A nanobody against a barstar family protein, edit by edit

The target is a barstar family protein from Bacteroidaceae, possibly one domain of a longer chain. Its best-known relative, barstar, is the natural inhibitor of the ribonuclease barnase. The binder is a nanobody, a single antibody domain that makes its contacts mainly through three loops, CDR1 to CDR3. Everything here, structures and outcomes alike, is computed; no binding has been measured. Residues are numbered sequentially along each chain, not by an antibody scheme.

Target sequence: MKIIILNGKEQKTPTEVYNYIYEQLNDGYLLGKNAYALWDFLTTGVERPFKIKWINTEFFAQNNPQDFELLKELFNKLVNFDIEMKLDKKFEFSSNNISD
Starting nanobody: QVQLQESGGGLVQPGGSLRLSCAASGLSVSYLSVGWFRQAPGKEREFVAMISNLGGSTDYADSVKGRFTISRDNGKNTVYLQMDSLKPEDTAVYYCAATVHPRGPFNLPETYNSWGQGTQVTVSS

Computed backbone of the complex, before any changes:
């Protein structure tokens, strides 16, 4: 299973997050650097199973709060989407919690 | 496979209001980007409004901004188009459209792969 580790200390902007995911799962050259392109890619272009683990999220979230919430929504929605599609092998997502 | 059914069309006087419904089946509406389009006689289909499947972002055609409001009710698996301050030029067949995978601009019909059959809105002066 492919595991992608996003690190808030390394990917500090939304563009850096998109680029890193694409580099890990594709060469990233032809894909849009926005949440809708990422959603399309992760739902149709990536073989299951795979996992995204997001660590040190506070370093990304404090400077990109709206994009952080949007990407968390995306990843959580993708987990639920694979479940509702009744896939045998599924996408998994985890992140460290940010208290306050 | 996603199926869409519009309702709520009818005849209304200028300045009146209608609420259109787009009921989805086959998939939760929370995974769908939904757009409303309209087509008046002798004209091409035009974009009216959309609500995205991520972040709940909305957009409107300039001609309807401030008068129309799109919303989603996940519990009823339905997207609504509230139409206020209706004008004769709003007269058209209104279509809802949806996609899980928006692969183009939201204001283009080609971005959507599921379509309802339409509901008539007539604003009579």
């Amino acid at each position: 299973m492919k595991i992608i580790i996003l690190n808030g200390k390394e990917q500090k902007t939304p563009t850096e997050v998109y680029n890193y995911i694409y580099e890990q799962l594709n060469d990233g050259y032809l894909l849009g650097k926005n949440a809708y392109a990422l959603w399309d890619f992760l739902t149709t272009g990536v073989e299951r199973p795979f996992k995204i683990k997001w660590i040190n999220t506070e370093f990304f979230a404090q400077n990109n709060p709206q994009d952080f919430e949007l990407l968390k929504e995306l990843f959580n929605k993708l987990v639920n989407f694979d479940i509702e599609m009744k896939l045998d092998k599924k996408f998994e997502f985890s992140s460290n919690n940010i208290s306050d | 496979q996603v199926q869409l059914q519009e309702s709520g069309g009818g005849l209304v006087q200028p300045g009146g209001s209608l609420r259109l419904s787009c009921a989805a089946s086959g998939l939760s509406v929370s995974y769908l980007s939904v757009g409303w389009f309209r087509q008046a006689p002798g004209k091409e289909r035009e974009f009216v409004a959309m609500i995205s499947n991520l972040g709940g972002s909305t957009d409107y055609a300039d001609s309807v901004k401030g008068r129309f409001t799109i919303s989603r009710d996940n519990g009823k698996n339905t997207v609504y188009l509230q139409m206020d301050s209706l004008k004769p030029e709003d007269t058209a067949v209104y279509y809802c459209a949806a996609t899980v995978h928006p692969r183009g601009p939201f204001n283009l019909p080609e971005t959507y792969n599921s379509w309802g059959q339409g509901t008539q809105v007539t604003v009579s002066s």

In the model, the starting design sits across helices of the target. In CDR1, Y31 rests against target K77, F81 and E84 and hydrogen-bonds to E84, while the backbone of S30 bonds to K77. In CDR2, L54 nestles among target A35, Y36, W39 and L74. Its backbone bonds to Y36, as those of N53 and G55 do to K77 and E73, and S52 both touches and hydrogen-bonds to Y36. In CDR3, V100 lies on target W39 and F81, H101 meets T43 and T44, R103 forms a salt bridge with D40, and F106 covers Y36. This design is the first template; each variant is compared with the template of the moment.

1. The first variant carries V100T, in CDR3. V100 lies against target W39 and F81, and its backbone hydrogen-bonds to W39. The modelled interface deteriorates, and the template stays. T100 keeps the backbone bond but loses the packing on both aromatic residues. Threonine is about valine's size but more polar, which probably suits this greasy spot less well.

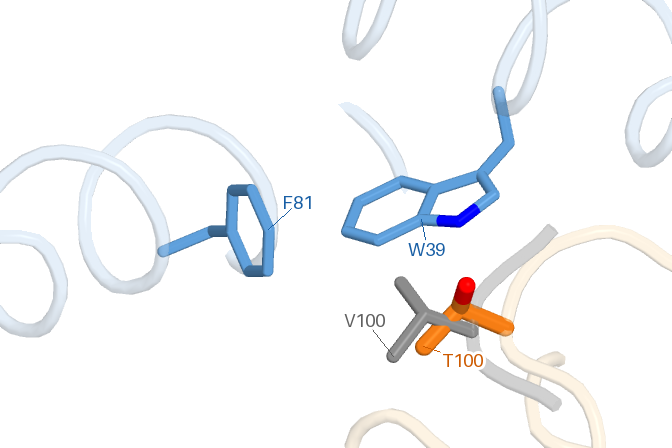
Close-up of V100T beside target W39 and F81, with the old side chain in gray, the new one in orange and the target's residues in blue. These views use one predicted model apiece and draw its polar contacts as dashes; some don't hold up in repeat predictions, and the text doesn't count them.

2. This variant combines Y31Q, S57V and V100M. Y31 contacts target K77, F81 and E84, S57 only grazes Y36, and V100 covers W39 and F81. Predicted affinity decreases sharply, so the template is kept. The model finds no trustworthy placement for the new residues. Glutamine lacks tyrosine's aromatic ring, a possible factor, but the three edits cannot be separated.

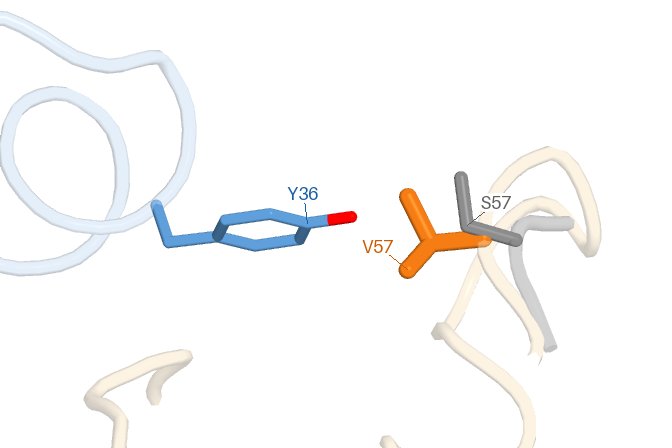
Close-up of S57V near target Y36, with the variant laid onto the earlier design's pose.

3. Next come Y31K, N53M and G55F together. Y31 touches target K77, F81 and E84, while N53 and G55 offer backbone hydrogen bonds to K77 and E73. The variant is a far poorer predicted binder, and the template does not change. Again no reliable pose emerges. Lysine at 31 places a positive charge near target K77, which may contribute, though the edits share the blame.

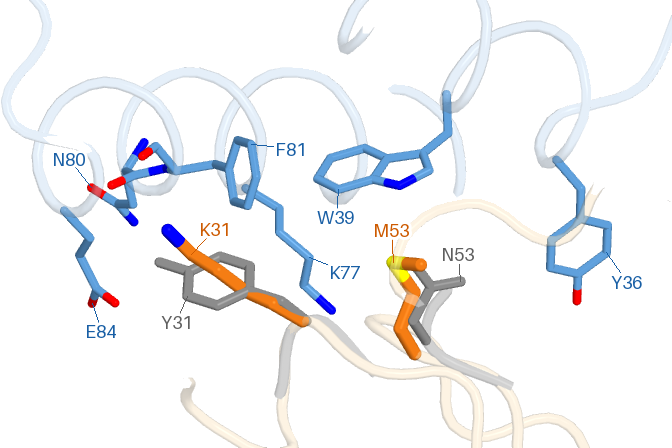
Close-up of Y31K and N53M near target Y36, W39, K77, N80, F81 and E84, with the variant laid onto the earlier design's pose.

4. Here the only edit is F106V, near the end of CDR3, where F106 lies against target Y36. It is predicted to be harmful, and the template stands. V106 makes no steady contact with the target; a new hydrogen bond from R103 to T44 does not make up for that. Valine is smaller and has no aromatic ring, so it likely covers Y36 less well.

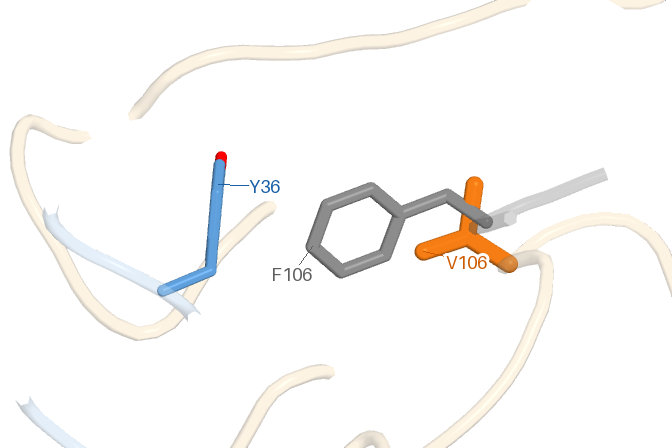
Close-up of F106V beside target Y36.

5. Three edits arrive at once: Y31M, H101N and R103I. Y31 contacts target K77, F81 and E84, H101 hydrogen-bonds to T43 and also touches T44, and R103 holds D40 by a salt bridge. The modelled interface improves, and this variant becomes the template. M31 now meets K77, N80 and F81; N101 hydrogen-bonds to both D40 and T43; I103 still touches D40 but has no charge to pair with it. S28 also gains a hydrogen bond to E84. The added polar contacts of N101 may help, but the gain belongs to the trio.

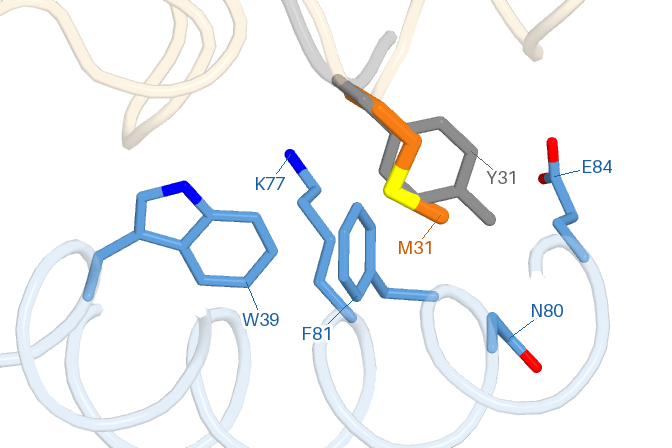
Close-up of Y31M near target W39, K77, N80, F81 and E84.

6. On the new template, the edits are N53D and L54R, side by side in CDR2. The backbone of N53 bonds to target K77, and L54 fills the patch formed by A35, Y36, W39 and L74. A large predicted loss follows, and the template remains. No dependable pose is found. Putting arginine's charge where leucine met a largely greasy surface is a plausible cause, though N53D may also matter.

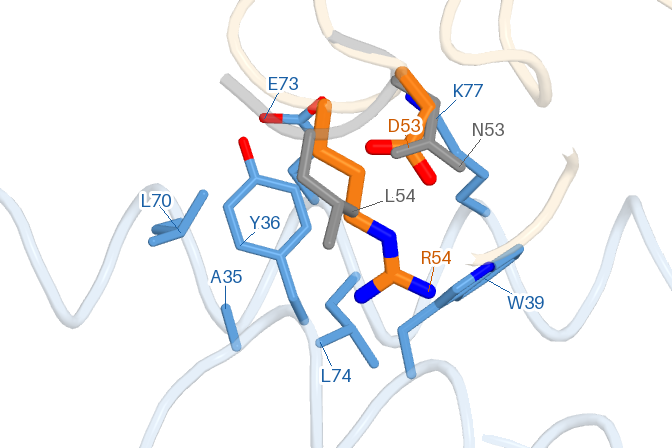
Close-up of N53D and L54R near target A35, Y36, W39, L70, E73, L74 and K77, with the variant laid onto the earlier design's pose.

7. N101S stands alone. In the template, N101 hydrogen-bonds to target D40 and T43 and rests against D40. Predicted affinity falls steeply; the template is retained. The model no longer settles on a convincing placement. Serine is polar too, but shorter, so it probably cannot serve both partners as asparagine does.

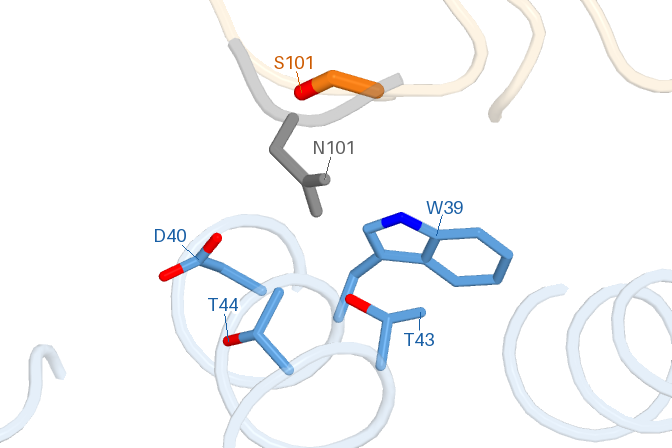
Close-up of N101S near target W39, D40, T43 and T44.

8. The edits S30N, N53Y and L54P span two loops. The backbones of S30 and N53 bond to target K77, and L54 sits among A35, Y36, W39 and L74. The combination is predicted to be very harmful, leaving the template as it was. No credible pose survives. Proline is smaller and more rigid than leucine, so it may fill the patch poorly, but the other two edits could also contribute.

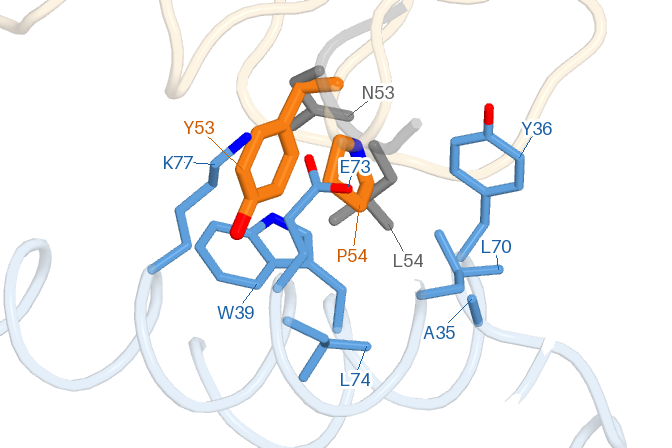
Close-up of N53Y and L54P near target A35, Y36, W39, L70, E73, L74 and K77, with the variant laid onto the earlier design's pose.

9. M31V, P102I and F106W are tried together. M31 touches target K77, N80 and F81, while P102 and F106 both lie against Y36. The result is a much poorer predicted binder, and the template holds. The new side chains have no reliable placement. Valine is shorter than methionine and tryptophan bulkier than phenylalanine; either change could upset the fit, and nothing here tells them apart.

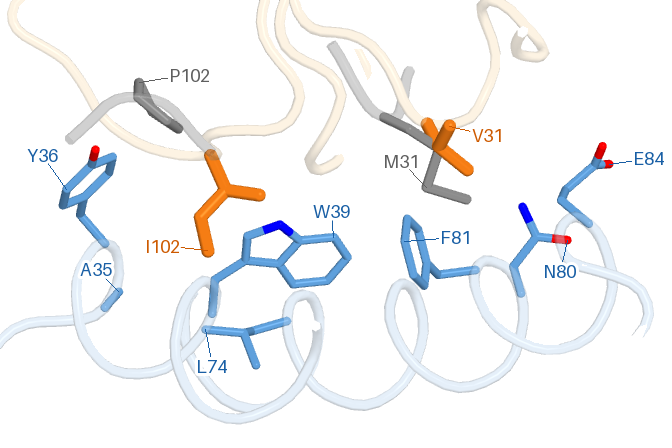
Close-up of M31V and P102I near target A35, Y36, W39, L74, N80, F81 and E84.

10. This variant pairs M31F with I103K. M31 contacts target K77, N80 and F81, and I103 touches D40. There is a predicted gain, and the variant becomes the template. F31 reaches W39, K77, N80, F81 and E84, and K103 forms a salt bridge with D40, although the side-chain hydrogen bond from S28 to E84 is lost. A broad aromatic ring at 31 and opposite charges at 103 both make chemical sense, but their shares are unknown.

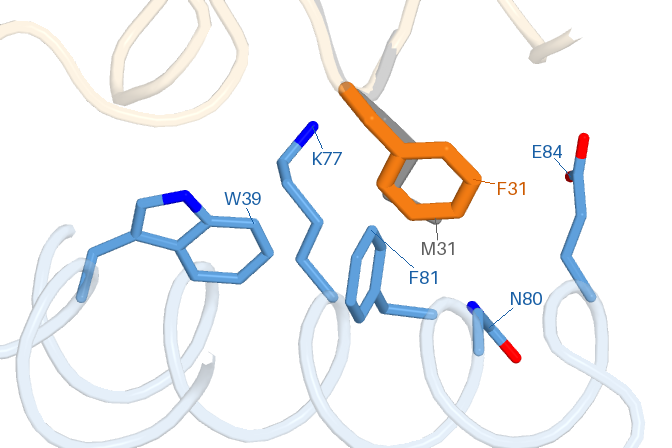
Close-up of M31F near target W39, K77, N80, F81 and E84.

11. N53W joins V100M. The backbone of N53 bonds to target K77; V100 covers W39 and F81 and has a backbone bond to W39. Predicted affinity drops heavily, so the template is unchanged. W53 gains contact with Y36, W39 and K77 and keeps its backbone bond, yet M100 retains only F81. L54 also shifts, leaving A35 and W39 for L70 and E73. The bulk of tryptophan may disturb its neighbors, though V100M clouds the reading.

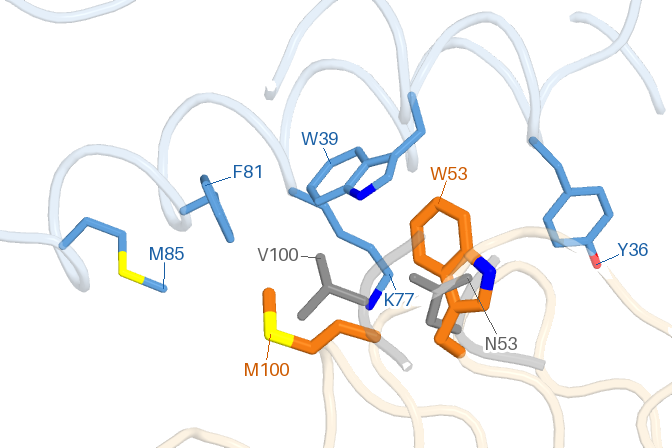
Close-up of N53W and V100M near target Y36, W39, K77, F81 and M85.

12. The edits are L27F, F31V and S52T. L27 touches target E84, F31 spans W39, K77, N80, F81 and E84, and S52 touches and hydrogen-bonds to Y36. The modelled interface deteriorates badly, and the template stays in place. F27 moves to F81 and M85, T52 keeps the contacts of S52, and V31 is left with W39 alone; N101 also loses its hydrogen bond to D40. Valine is probably too small to replace phenylalanine's reach, but the edits were not tested apart.

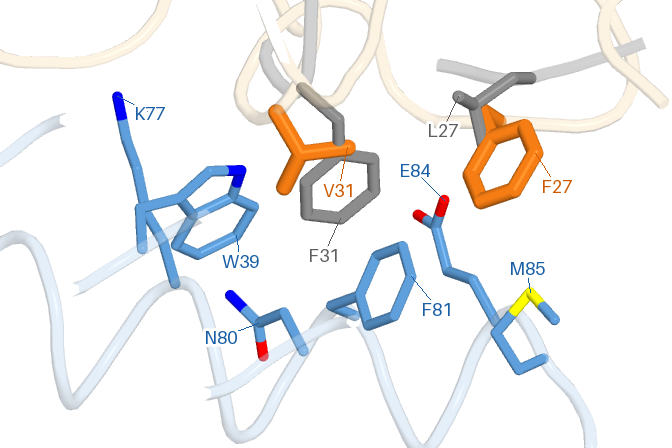
Close-up of L27F and F31V near target W39, K77, N80, F81, E84 and M85.

13. S28N, F31K and N101H come as a set. The backbone of S28 bonds to target E84, F31 covers its broad patch, and N101 hydrogen-bonds to D40 and T43. A severe predicted loss results, and the template is not replaced. No trustworthy pose remains. Lysine gives up the aromatic ring and adds positive charge near K77, a likely but unproven contributor.

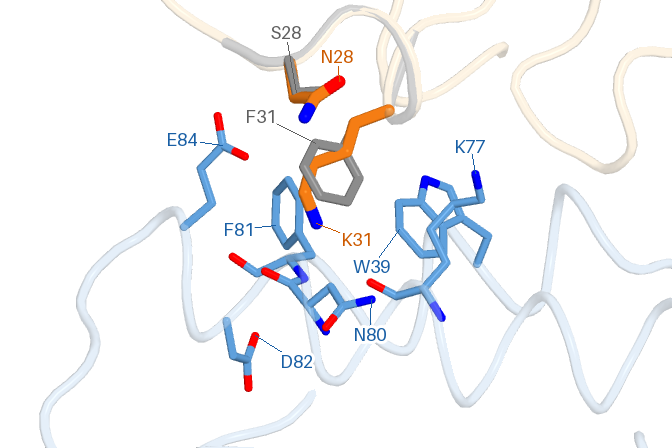
Close-up of S28N and F31K near target W39, K77, N80, F81, D82 and E84, with the variant laid onto the earlier design's pose.

14. F31Y is combined with N101G. F31 touches target W39, K77, N80, F81 and E84; N101 hydrogen-bonds to D40 and T43. This is a far poorer predicted binder, and the template carries on. Y31 keeps most of the patch and adds a hydrogen bond to E84, while G101 merely brushes W39 and D40, and S52 loses its hydrogen bond to Y36. Glycine has no side chain to replace asparagine's polar contacts, which may explain much of the loss.

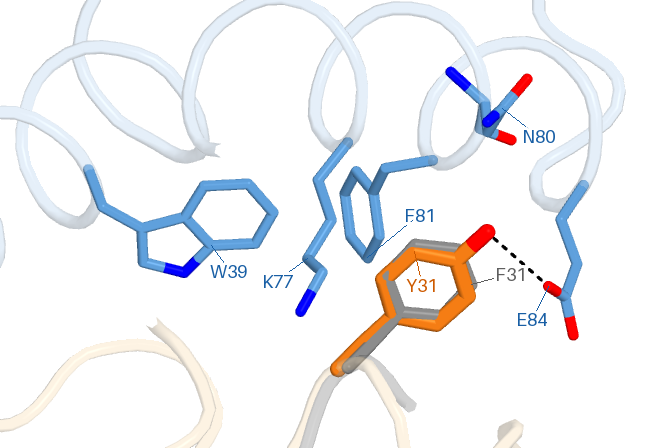
Close-up of F31Y near target W39, K77, N80, F81 and E84.

15. V100A and P102V both fall in CDR3. V100 covers target W39 and F81 and has a backbone bond to W39, while P102 lightly meets Y36. The pair is predicted to be harmful, and the template is kept. A100 retains the backbone bond but not the packing; V102 meets Y36 as lightly as P102 did. Alanine is probably too small to fill the space valine held.

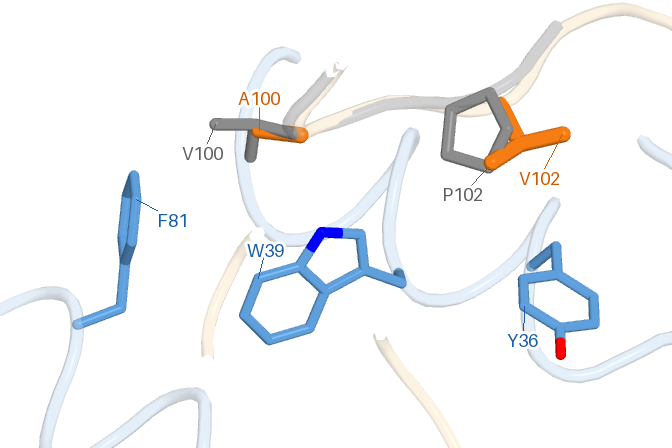
Close-up of V100A and P102V near target Y36, W39 and F81.

16. S52G is a single edit in CDR2, where S52 touches and hydrogen-bonds to target Y36. Predicted affinity increases, and the variant becomes the template. G52 only skims Y36, but the backbone of N53 and the residue S57 each gain a hydrogen bond to it. Glycine's small size may let the loop settle closer to the target.

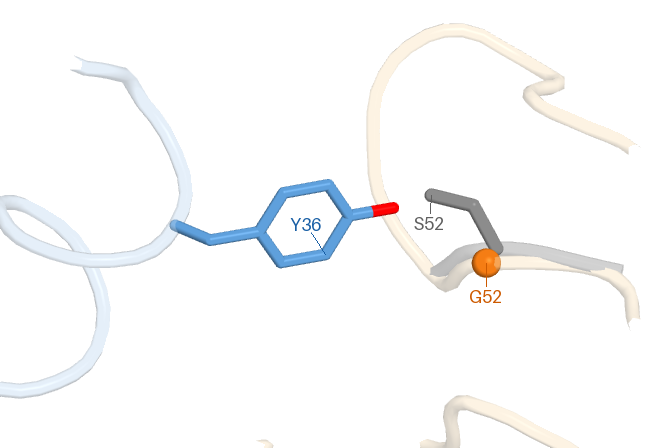
Close-up of S52G beside target Y36.

The last template is the overall best, predicted to be far better than the starting design. It carries Y31F, S52G, H101N and R103K.

Final nanobody: QVQLQESGGGLVQPGGSLRLSCAASGLSVSFLSVGWFRQAPGKEREFVAMIGNLGGSTDYADSVKGRFTISRDNGKNTVYLQMDSLKPEDTAVYYCAATVNPKGPFNLPETYNSWGQGTQVTVSS

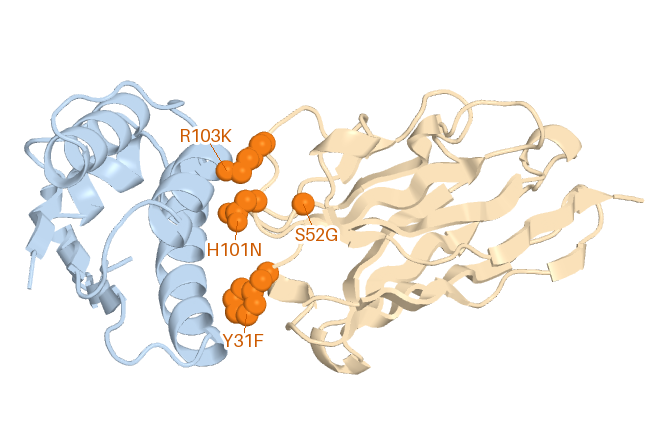
The whole final complex, with the target in pale blue, the binder in pale orange and the side chains that differ from the start as orange spheres.

What this target wants from a binder, as far as the predictions go, is a greasy core with polar contacts at its edge. Position 100 favors valine against target W39 and F81: threonine alone does worse, and alanine and methionine appear only in losing combinations. Position 106 favors phenylalanine over valine against Y36; tryptophan was tried only alongside other edits. Position 54 appears to want leucine in the patch of A35, Y36, W39 and L74, since arginine and proline both came in failing groups.

Position 31 seems to suit a large, greasy side chain, with phenylalanine in the best design. Valine, lysine and glutamine fared badly there, though never alone, and tyrosine against phenylalanine remains unsettled. Position 101 favors asparagine, which serves D40 and T43; serine alone is much worse. At 103, a positive charge suits D40, although isoleucine was tolerated within an improving trio. At 52, glycine is favored over serine.

The predictions advise against bulky or charged replacements at 53 and 54, where the loop's backbone bonds to the target, and against trimming the side chains that cover W39, F81 and Y36. Where edits traveled together, these lessons remain provisional.